Target, Peptidase M15A C-terminal domain-containing protein: MRLSPHFILAELTRSDTAAARGIDNTPGPAHLANLQRLAETLEKVRALLGQPMLISSGYRSPALNRAVGGSTTSDHSNGLAADFTSPRFGTVRQVCAAIQGSGIAFDQLIYEQGATEWVHLGIGTRMRRQVLSWSQARGYVPGIVKL

Starting minibinder, 78 residues: MTFQEKIERWYRAAERFIEGMPEKDRRRARRAVSAVLAHDDDVDTPDAFAAAVLRRFRKRGLTGYSQEQVANFRLDLR

Predicted complex (target, then binder):
Amino acid sequence: MRLSPHFILAELTRSDTAAARGIDNTPGPAHLANLQRLAETLEKVRALLGQPMLISSGYRSPALNRAVGGSTTSDHSNGLAADFTSPRFGTVRQVCAAIQGSGIAFDQLIYEQGATEWVHLGIGTRMRRQVLSWSQARGYVPGIVKL
Amino acid sequence: MTFQEKIERWYRAAERFIEGMPEKDRRRARRAVSAVLAHDDDVDTPDAFAAAVLRRFRKRGLTGYSQEQVANFRLDLR
Repeated sequence: MRLSPHFILAELTRSDTAAARGIDNTPGPAHLANLQRLAETLEKVRALLGQPMLISSGYRSPALNRAVGGSTTSDHSNGLAADFTSPRFGTVRQVCAAIQGSGIAFDQLIYEQGATEWVHLGIGTRMRRQVLSWSQARGYVPGIVKL
Repeated sequence: MTFQEKIERWYRAAERFIEGMPEKDRRRARRAVSAVLAHDDDVDTPDAFAAAVLRRFRKRGLTGYSQEQVANFRLDLR
């Protein structure tokens, strides 16, 4: 199912963990509507970056969210968040800075610094334009900060 | 003031509060503040932020601060 010109449902629901563990990650009707809205936001990000985006996570069912250790992903469980990189544009930090400096509406933008780096972009109902950085050692810190 | 400007101010106030706590507690206290920023709903005012932080401190057994330190924390948020 195509959600927008550059984003299909499969890439926003694909999970190696779900496949490996037999976890159903099928979104319900309300989640599909949210994923369509998310894809519209991702199109604005793609247009801003001028480069493709690599989605690593989108919708997570409650079971999948538990399996990956996600305690912060109520937006993922509602189809309102995506994790991605855009390596042809630049580093994850540079992608975060570009989104923060844009007029794109969002709820949370997080510079995630785990074993690898990624962008978390959420469009939860509060639409705060909250910008955070995260690492295992530090937890969440306001702003785009190397931790 | 934007939401981002508020949370940056609140985070700095929380860091000053945590610096007044025993060193052994600071990592766990910082993690509690981190959780408020990322996960707590309806934290839109200085009073709501302070209440959320102190609730998570109590839940974690972090009590190495005085009522005067709490009052100063609340003033710093304004």

All structures and binding effects here are computed estimates that only experiments could confirm.

The D41->T variant was predicted to bind about as tightly as the starting design. In the loop after the binder's helix 2, D41 had only grazed the target's R126, whereas T41 hydrogen-bonded to it through its backbone. That bond brought no clear benefit, and the starting design remained the current lead.

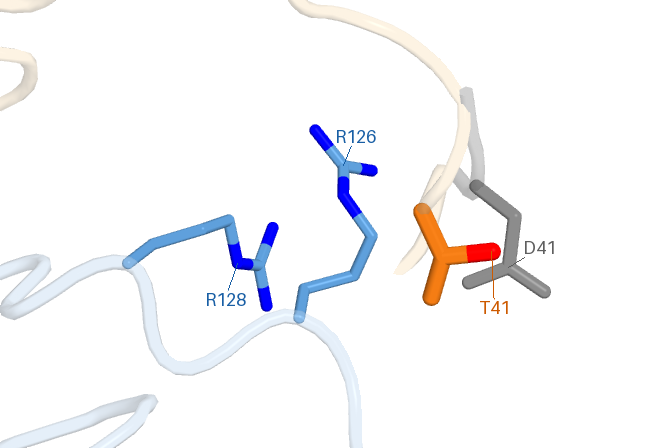
D41->T near the target's R126 and R128, with the old side chain in gray, the new one in orange and target residues in blue. These views use one predicted model apiece and draw its polar contacts as dashes; the discussion ignores those that don't recur across predictions.

For the D42->L variant, predicted binding strength held steady. Aspartate and leucine both just brushed the target's R126, although the binder's neighboring V43 gained a backbone hydrogen bond to it. Charge seemed to matter little at this loop position, and the change was dropped.

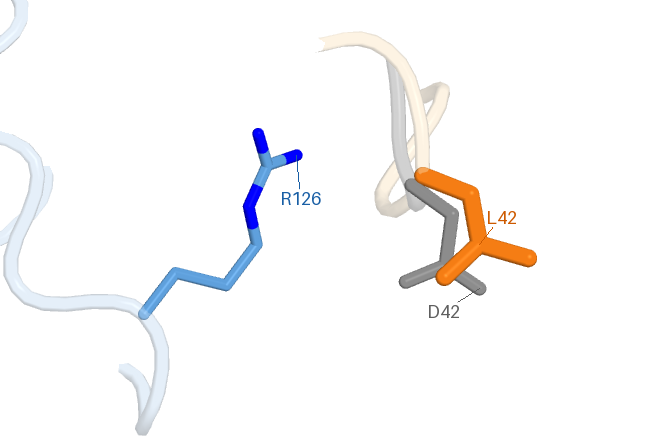
D42->L with the target's R126.

The A38->G variant was built from the current lead and was modelled as the stronger binder. Removing the methyl group in helix 2 preserved the backbone hydrogen bond to the target's Q108. Position 38 stopped touching the target's Y140, and the binder's L37 settled against that ring instead, suggesting that glycine allowed a closer fit. This variant became the current lead.

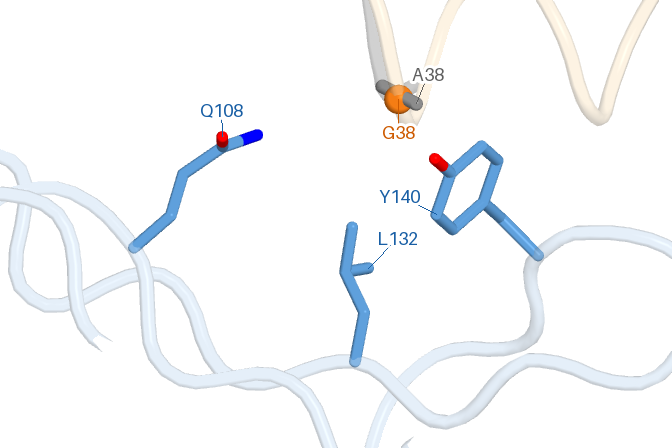
A38->G with the target's Q108, L132 and Y140.

The Q4->F + I7->Q + L37->M + D42->E variant was predicted to bind far less tightly than the current lead. In helix 1, F4 lay against the target's V131, P142 and G143 but could not repeat glutamine's hydrogen bond to the V131 backbone. M37 lost leucine's contact with the target's Y140, and E42 stayed peripheral. New contacts from the binder's Q7 to Q130 and E8 to P142 evidently did not compensate. No single change could be blamed, and none was kept.

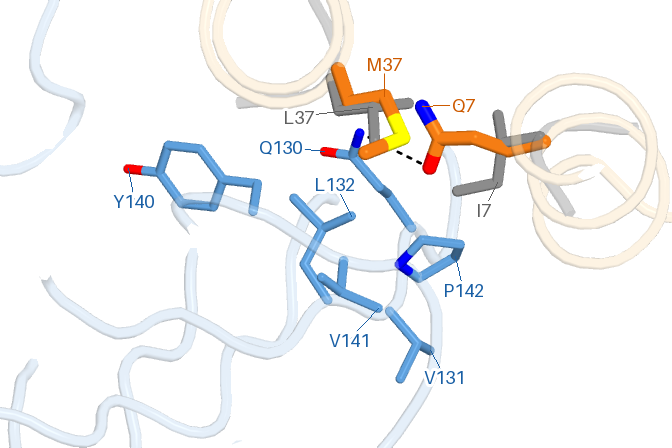
L37->M and I7->Q with the target's Q130, V131, Y140 and P142.

For the H39->I variant, predicted binding weakened. At the end of helix 2, histidine had rested against the target's Y140, while isoleucine only skimmed the target's S71 and T73. A flat ring probably suited the tyrosine better than a branched chain did. Although the binder gained hydrogen bonds from Y11 to R138 and from the V43 backbone to R126, H39 was retained.

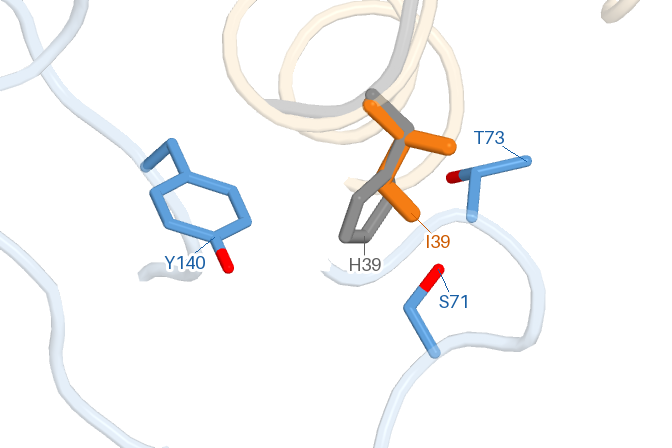
H39->I with the target's S71, T73 and Y140.

The L75->E variant was modelled as a stronger binder than the current lead. Neither residue at this helix 4 position made lasting contact with the target, so the contacts did not explain the gain. An effect on the binder's own fold or overall charge was possible. The variant became the current lead, carrying G38 and E75.

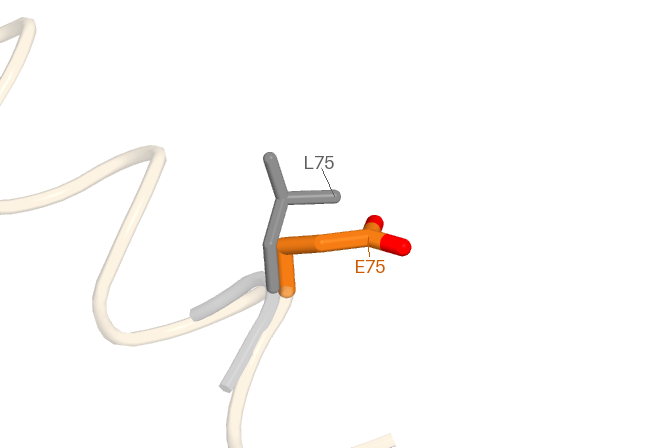
L75->E, with no target residue near enough to show.

The D41->T variant, now made on this background, was predicted to bind about as tightly as the current lead. D41 already had the backbone hydrogen bond to the target's R126, and threonine simply preserved it. The binder's H39 also picked up contact with the target's S71, to no clear effect. The change was set aside.

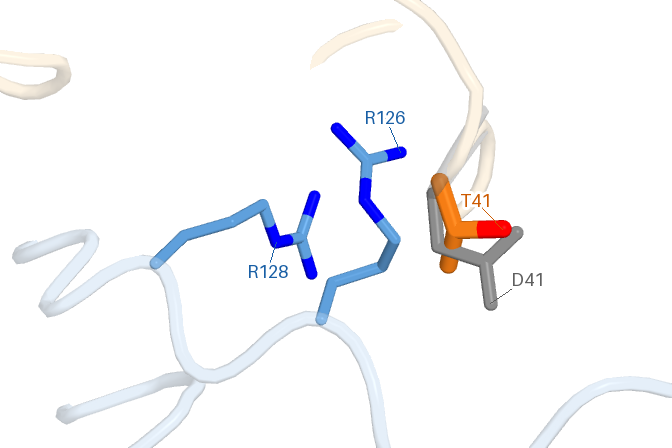
D41->T with the target's R126 and R128.

For the F3->R + S34->L + D40->Q + D41->N variant, predicted binding fell sharply. No reliable bound arrangement emerged, leaving only the old contacts to interpret. F3 had lain against the target's R128 and Q130, where an arginine could face charge repulsion. S34 had sat against the target's G139 and hydrogen-bonded to the Y140 backbone, a role ill-suited to a bulky leucine with no hydroxyl. The loop changes also removed negative charge near the target's arginines. Any of these could have contributed, and all were discarded.

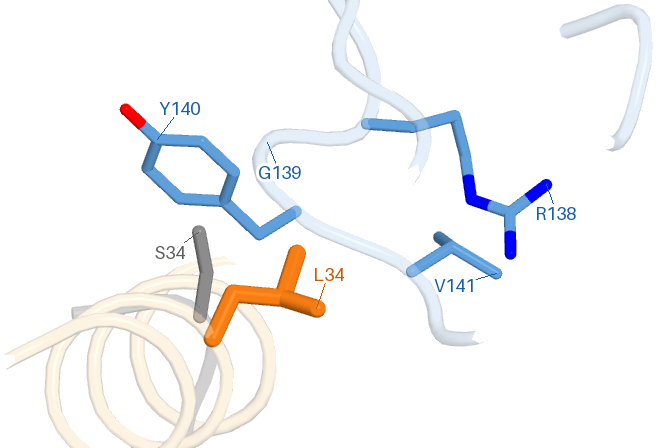
S34->L laid onto the earlier design's pose, with the target's R138, G139, Y140 and V141.

The Q4->W variant was modelled as a far weaker binder than the current lead, and it could not be placed reliably on the target. Glutamine had both touched the target's V131 and hydrogen-bonded to its backbone. Together with the earlier variant containing F4, this suggested that the exposed strand backbone needed a slender polar partner more than a large ring. Q4 stayed.

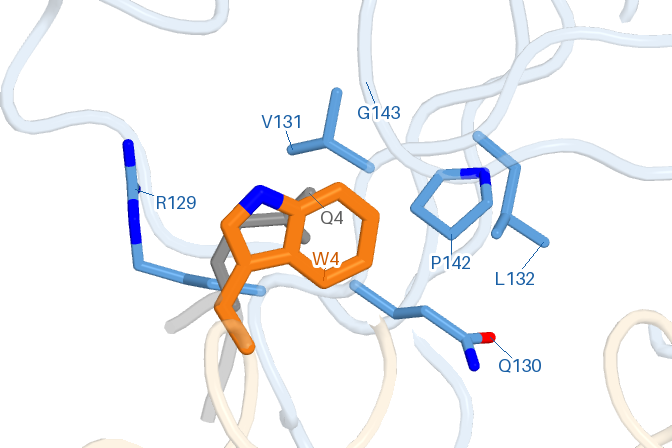
Q4->W with the target's Q130, V131, P142 and G143.

The F3->Y variant was predicted to bind about as tightly as the current lead. Tyrosine covered the target's R128 and Q130 just as phenylalanine had. The shared ring appeared to do the work, with the hydroxyl merely tolerated, and the lead was unchanged.

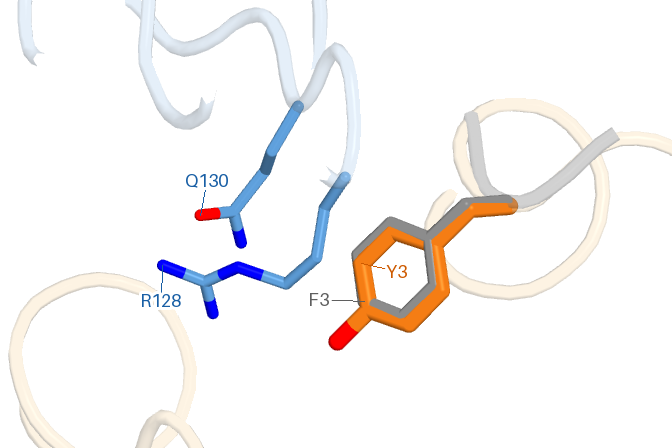
F3->Y with the target's R128 and Q130.

For the D40->M variant, predicted binding declined. Aspartate had been only marginally in touch with the target's R128. M40 made backbone hydrogen bonds to R126 and R128, and the binder's D41 formed a salt bridge with R128. However, the binder's G38 lost its bond to Q108 and H39 left Y140. The loop seemed to have gained its contacts at the expense of helix 2, and D40 was kept.

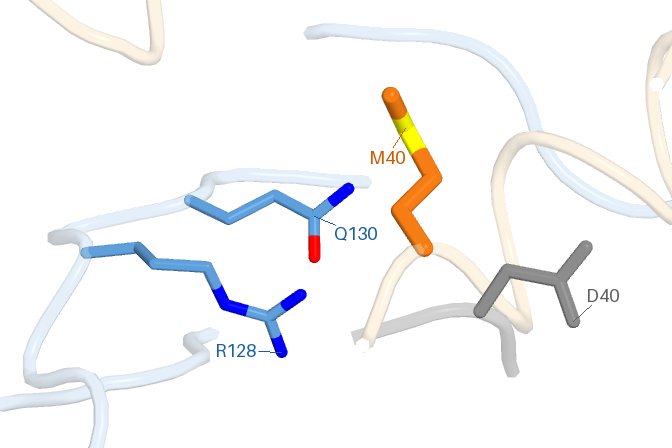
D40->M with the target's R128 and Q130.

The F3->L variant was modelled as a weaker binder than the current lead and was not carried forward. Leucine still reached the target's R128 but no longer touched Q130. Since tyrosine had been tolerated, the site appeared to favor an aromatic face broad enough to span both residues.

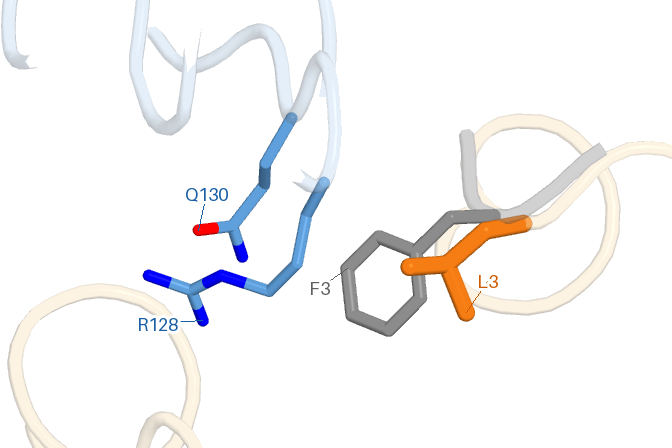
F3->L with the target's R128 and Q130.

The V43->A variant was predicted to bind about as tightly as the current lead. Valine had made only glancing contact with the target's R126, and alanine had no persistent contact at all. This loop side chain seemed to contribute little, and the lead stayed as it was.

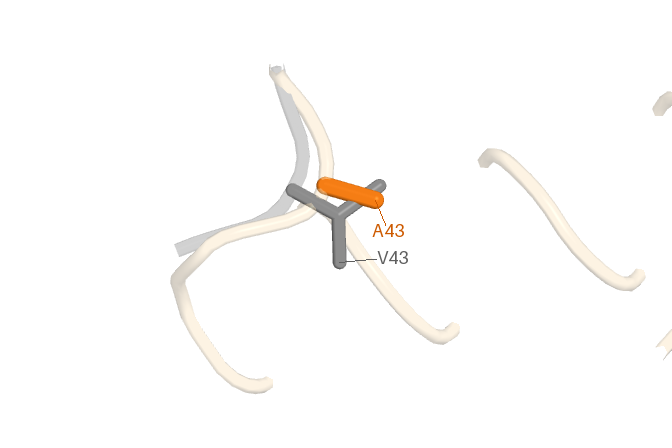
V43->A, with no target residue near enough to show.

For the Y11->F + G38->N + D41->S + D44->T variant, predicted binding dropped steeply. F11 preserved tyrosine's contacts with the target's V141 and P142. N38 hydrogen-bonded to the target's Q108 and Y140, but the binder's H39 lost its hold on Y140. In the loop, S41 gave up the backbone bond to the target's R126, and uncharged T44 could not replace aspartate's salt bridge to it. Crowding at position 38 and a loosened loop were both plausible causes, and none of the changes was adopted.

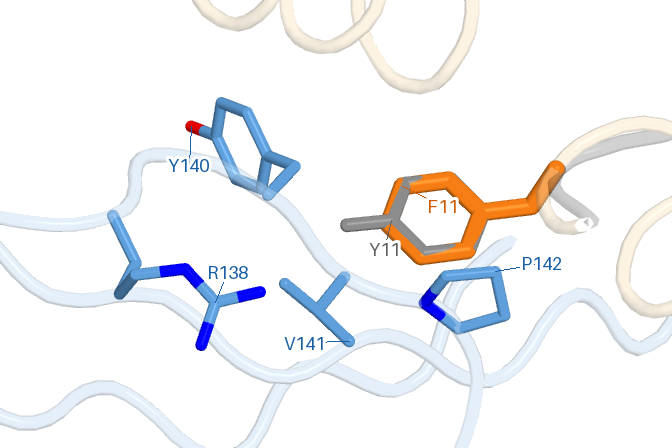
Y11->F with the target's R138, Y140, V141 and P142.

The D40->L variant was modelled as a far weaker binder than the current lead and was discarded. Like methionine, leucine made backbone hydrogen bonds to the target's R126 and R128, while the binder's G38 lost Q108 and H39 lost Y140. A new bond from the binder's R31 to the A137 backbone did not make up for this. The repeated pattern suggested that D40, despite its faint contact, helped hold the end of helix 2 in position.

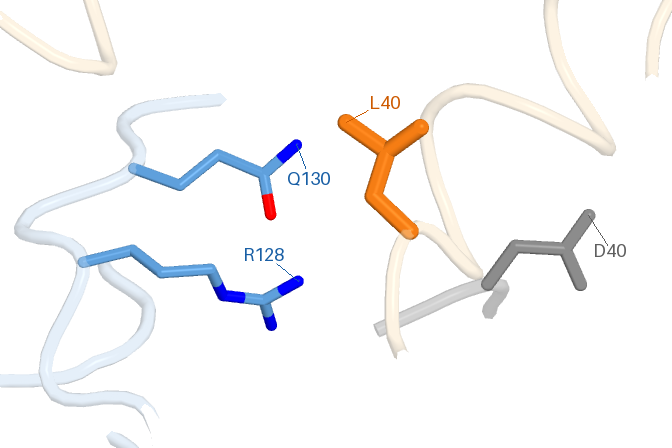
D40->L with the target's R128 and Q130.

The F3->Y + Y11->F + H39->Y + D41->T variant was predicted to bind more tightly than the current lead. Y3 and F11 preserved their predecessors' contacts. Y39 kept a ring against the target's Y140 and also reached S71, while T41 retained the backbone bond to the target's R126 and added contact with R128. The changes at 3 and 41 had each been neutral alone, and the other two were never isolated, so the gain could be credited only to the set. This variant became the current lead.

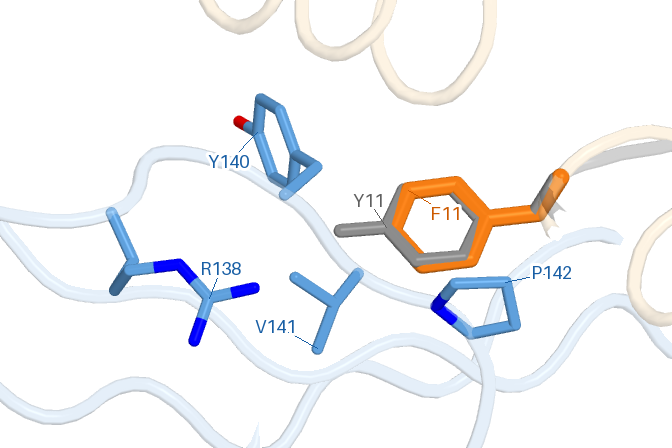
Y11->F with the target's Y140, V141 and P142.

For the A13->T variant, predicted binding strength was essentially unchanged. Although position 13 lay in helix 1, neither alanine nor threonine engaged the target consistently, which probably explained the tolerance. The change was not kept.

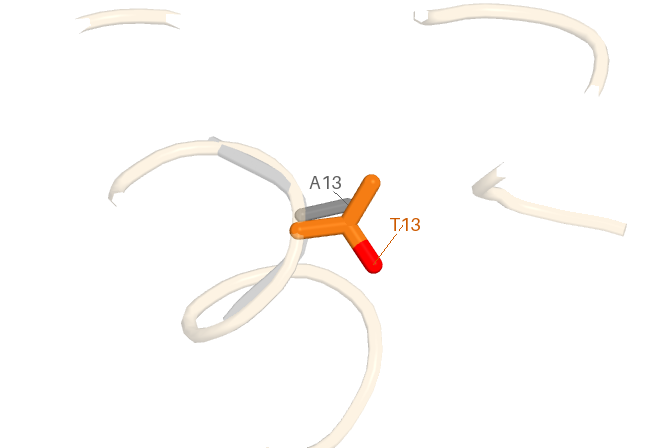
A13->T, with no target residue near enough to show.

The Q67->P variant was modelled as neither stronger nor weaker than the current lead. Neither residue had sustained contact with the target from this position in helix 4. Proline can disrupt a helix, but any such effect did not show in the predicted binding, and Q67 was retained.

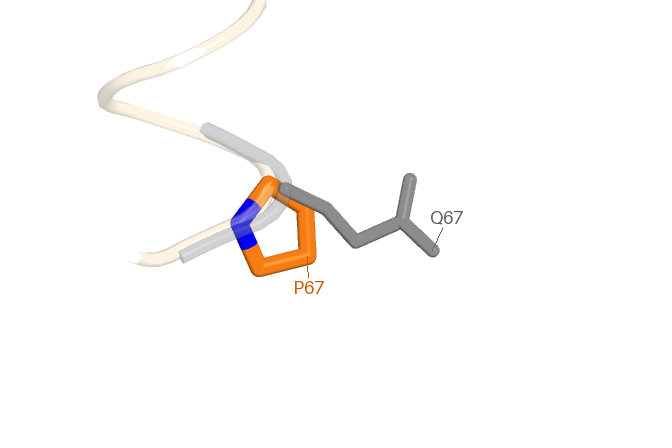
Q67->P, with no target residue near enough to show.

The best design overall carried F3->Y + Y11->F + A38->G + H39->Y + D41->T + L75->E. It was predicted to bind far more strongly than the starting design, with a confidently modelled interface.

Final sequence: MTYQEKIERWFRAAERFIEGMPEKDRRRARRAVSAVLGYDTDVDTPDAFAAAVLRRFRKRGLTGYSQEQVANFREDLR

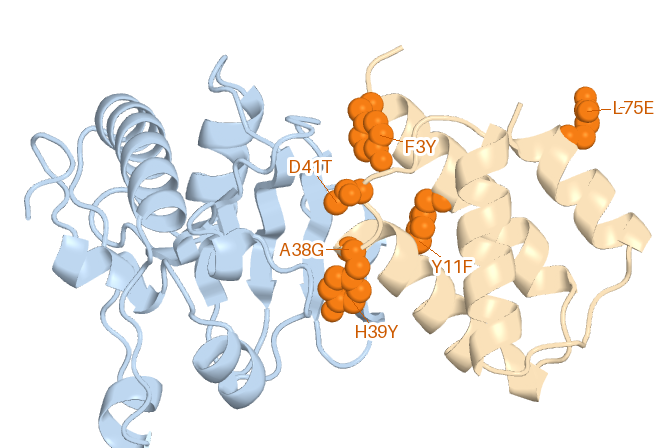
The final complex, with the target in pale blue, the binder in pale orange and side chains that differ from the start as orange spheres.

The predictions favored a binder that covered the target's strands around Q130, V131 and Y140 to P142 with rings and nonpolar side chains while hydrogen-bonding to their exposed backbone. In the binder's helix 1, that meant phenylalanine or tyrosine at 3 over R128 and Q130, glutamine at 4 for the V131 backbone, isoleucine at 7, and an aromatic residue at 11 against V141 and P142. In helix 2, it meant glycine at 38 beside Q108, with L37 and a histidine or tyrosine ring at 39 against Y140. The binder's R31 and S34 supplied bonds to the target backbone and D44 paired with R126, though none of these was changed alone. Glutamate was preferred to leucine at 75 for reasons the contacts did not reveal, while 13, 41, 42, 43 and 67 tolerated the single changes tried.

The predictions disfavored a bulky aromatic at 4, the aliphatic replacements tried at 3 and 39, and hydrophobic residues in place of D40. Extra hydrogen bonds to the target's arginines did not pay off when they came at the cost of helix 2's contacts with Q108 and Y140.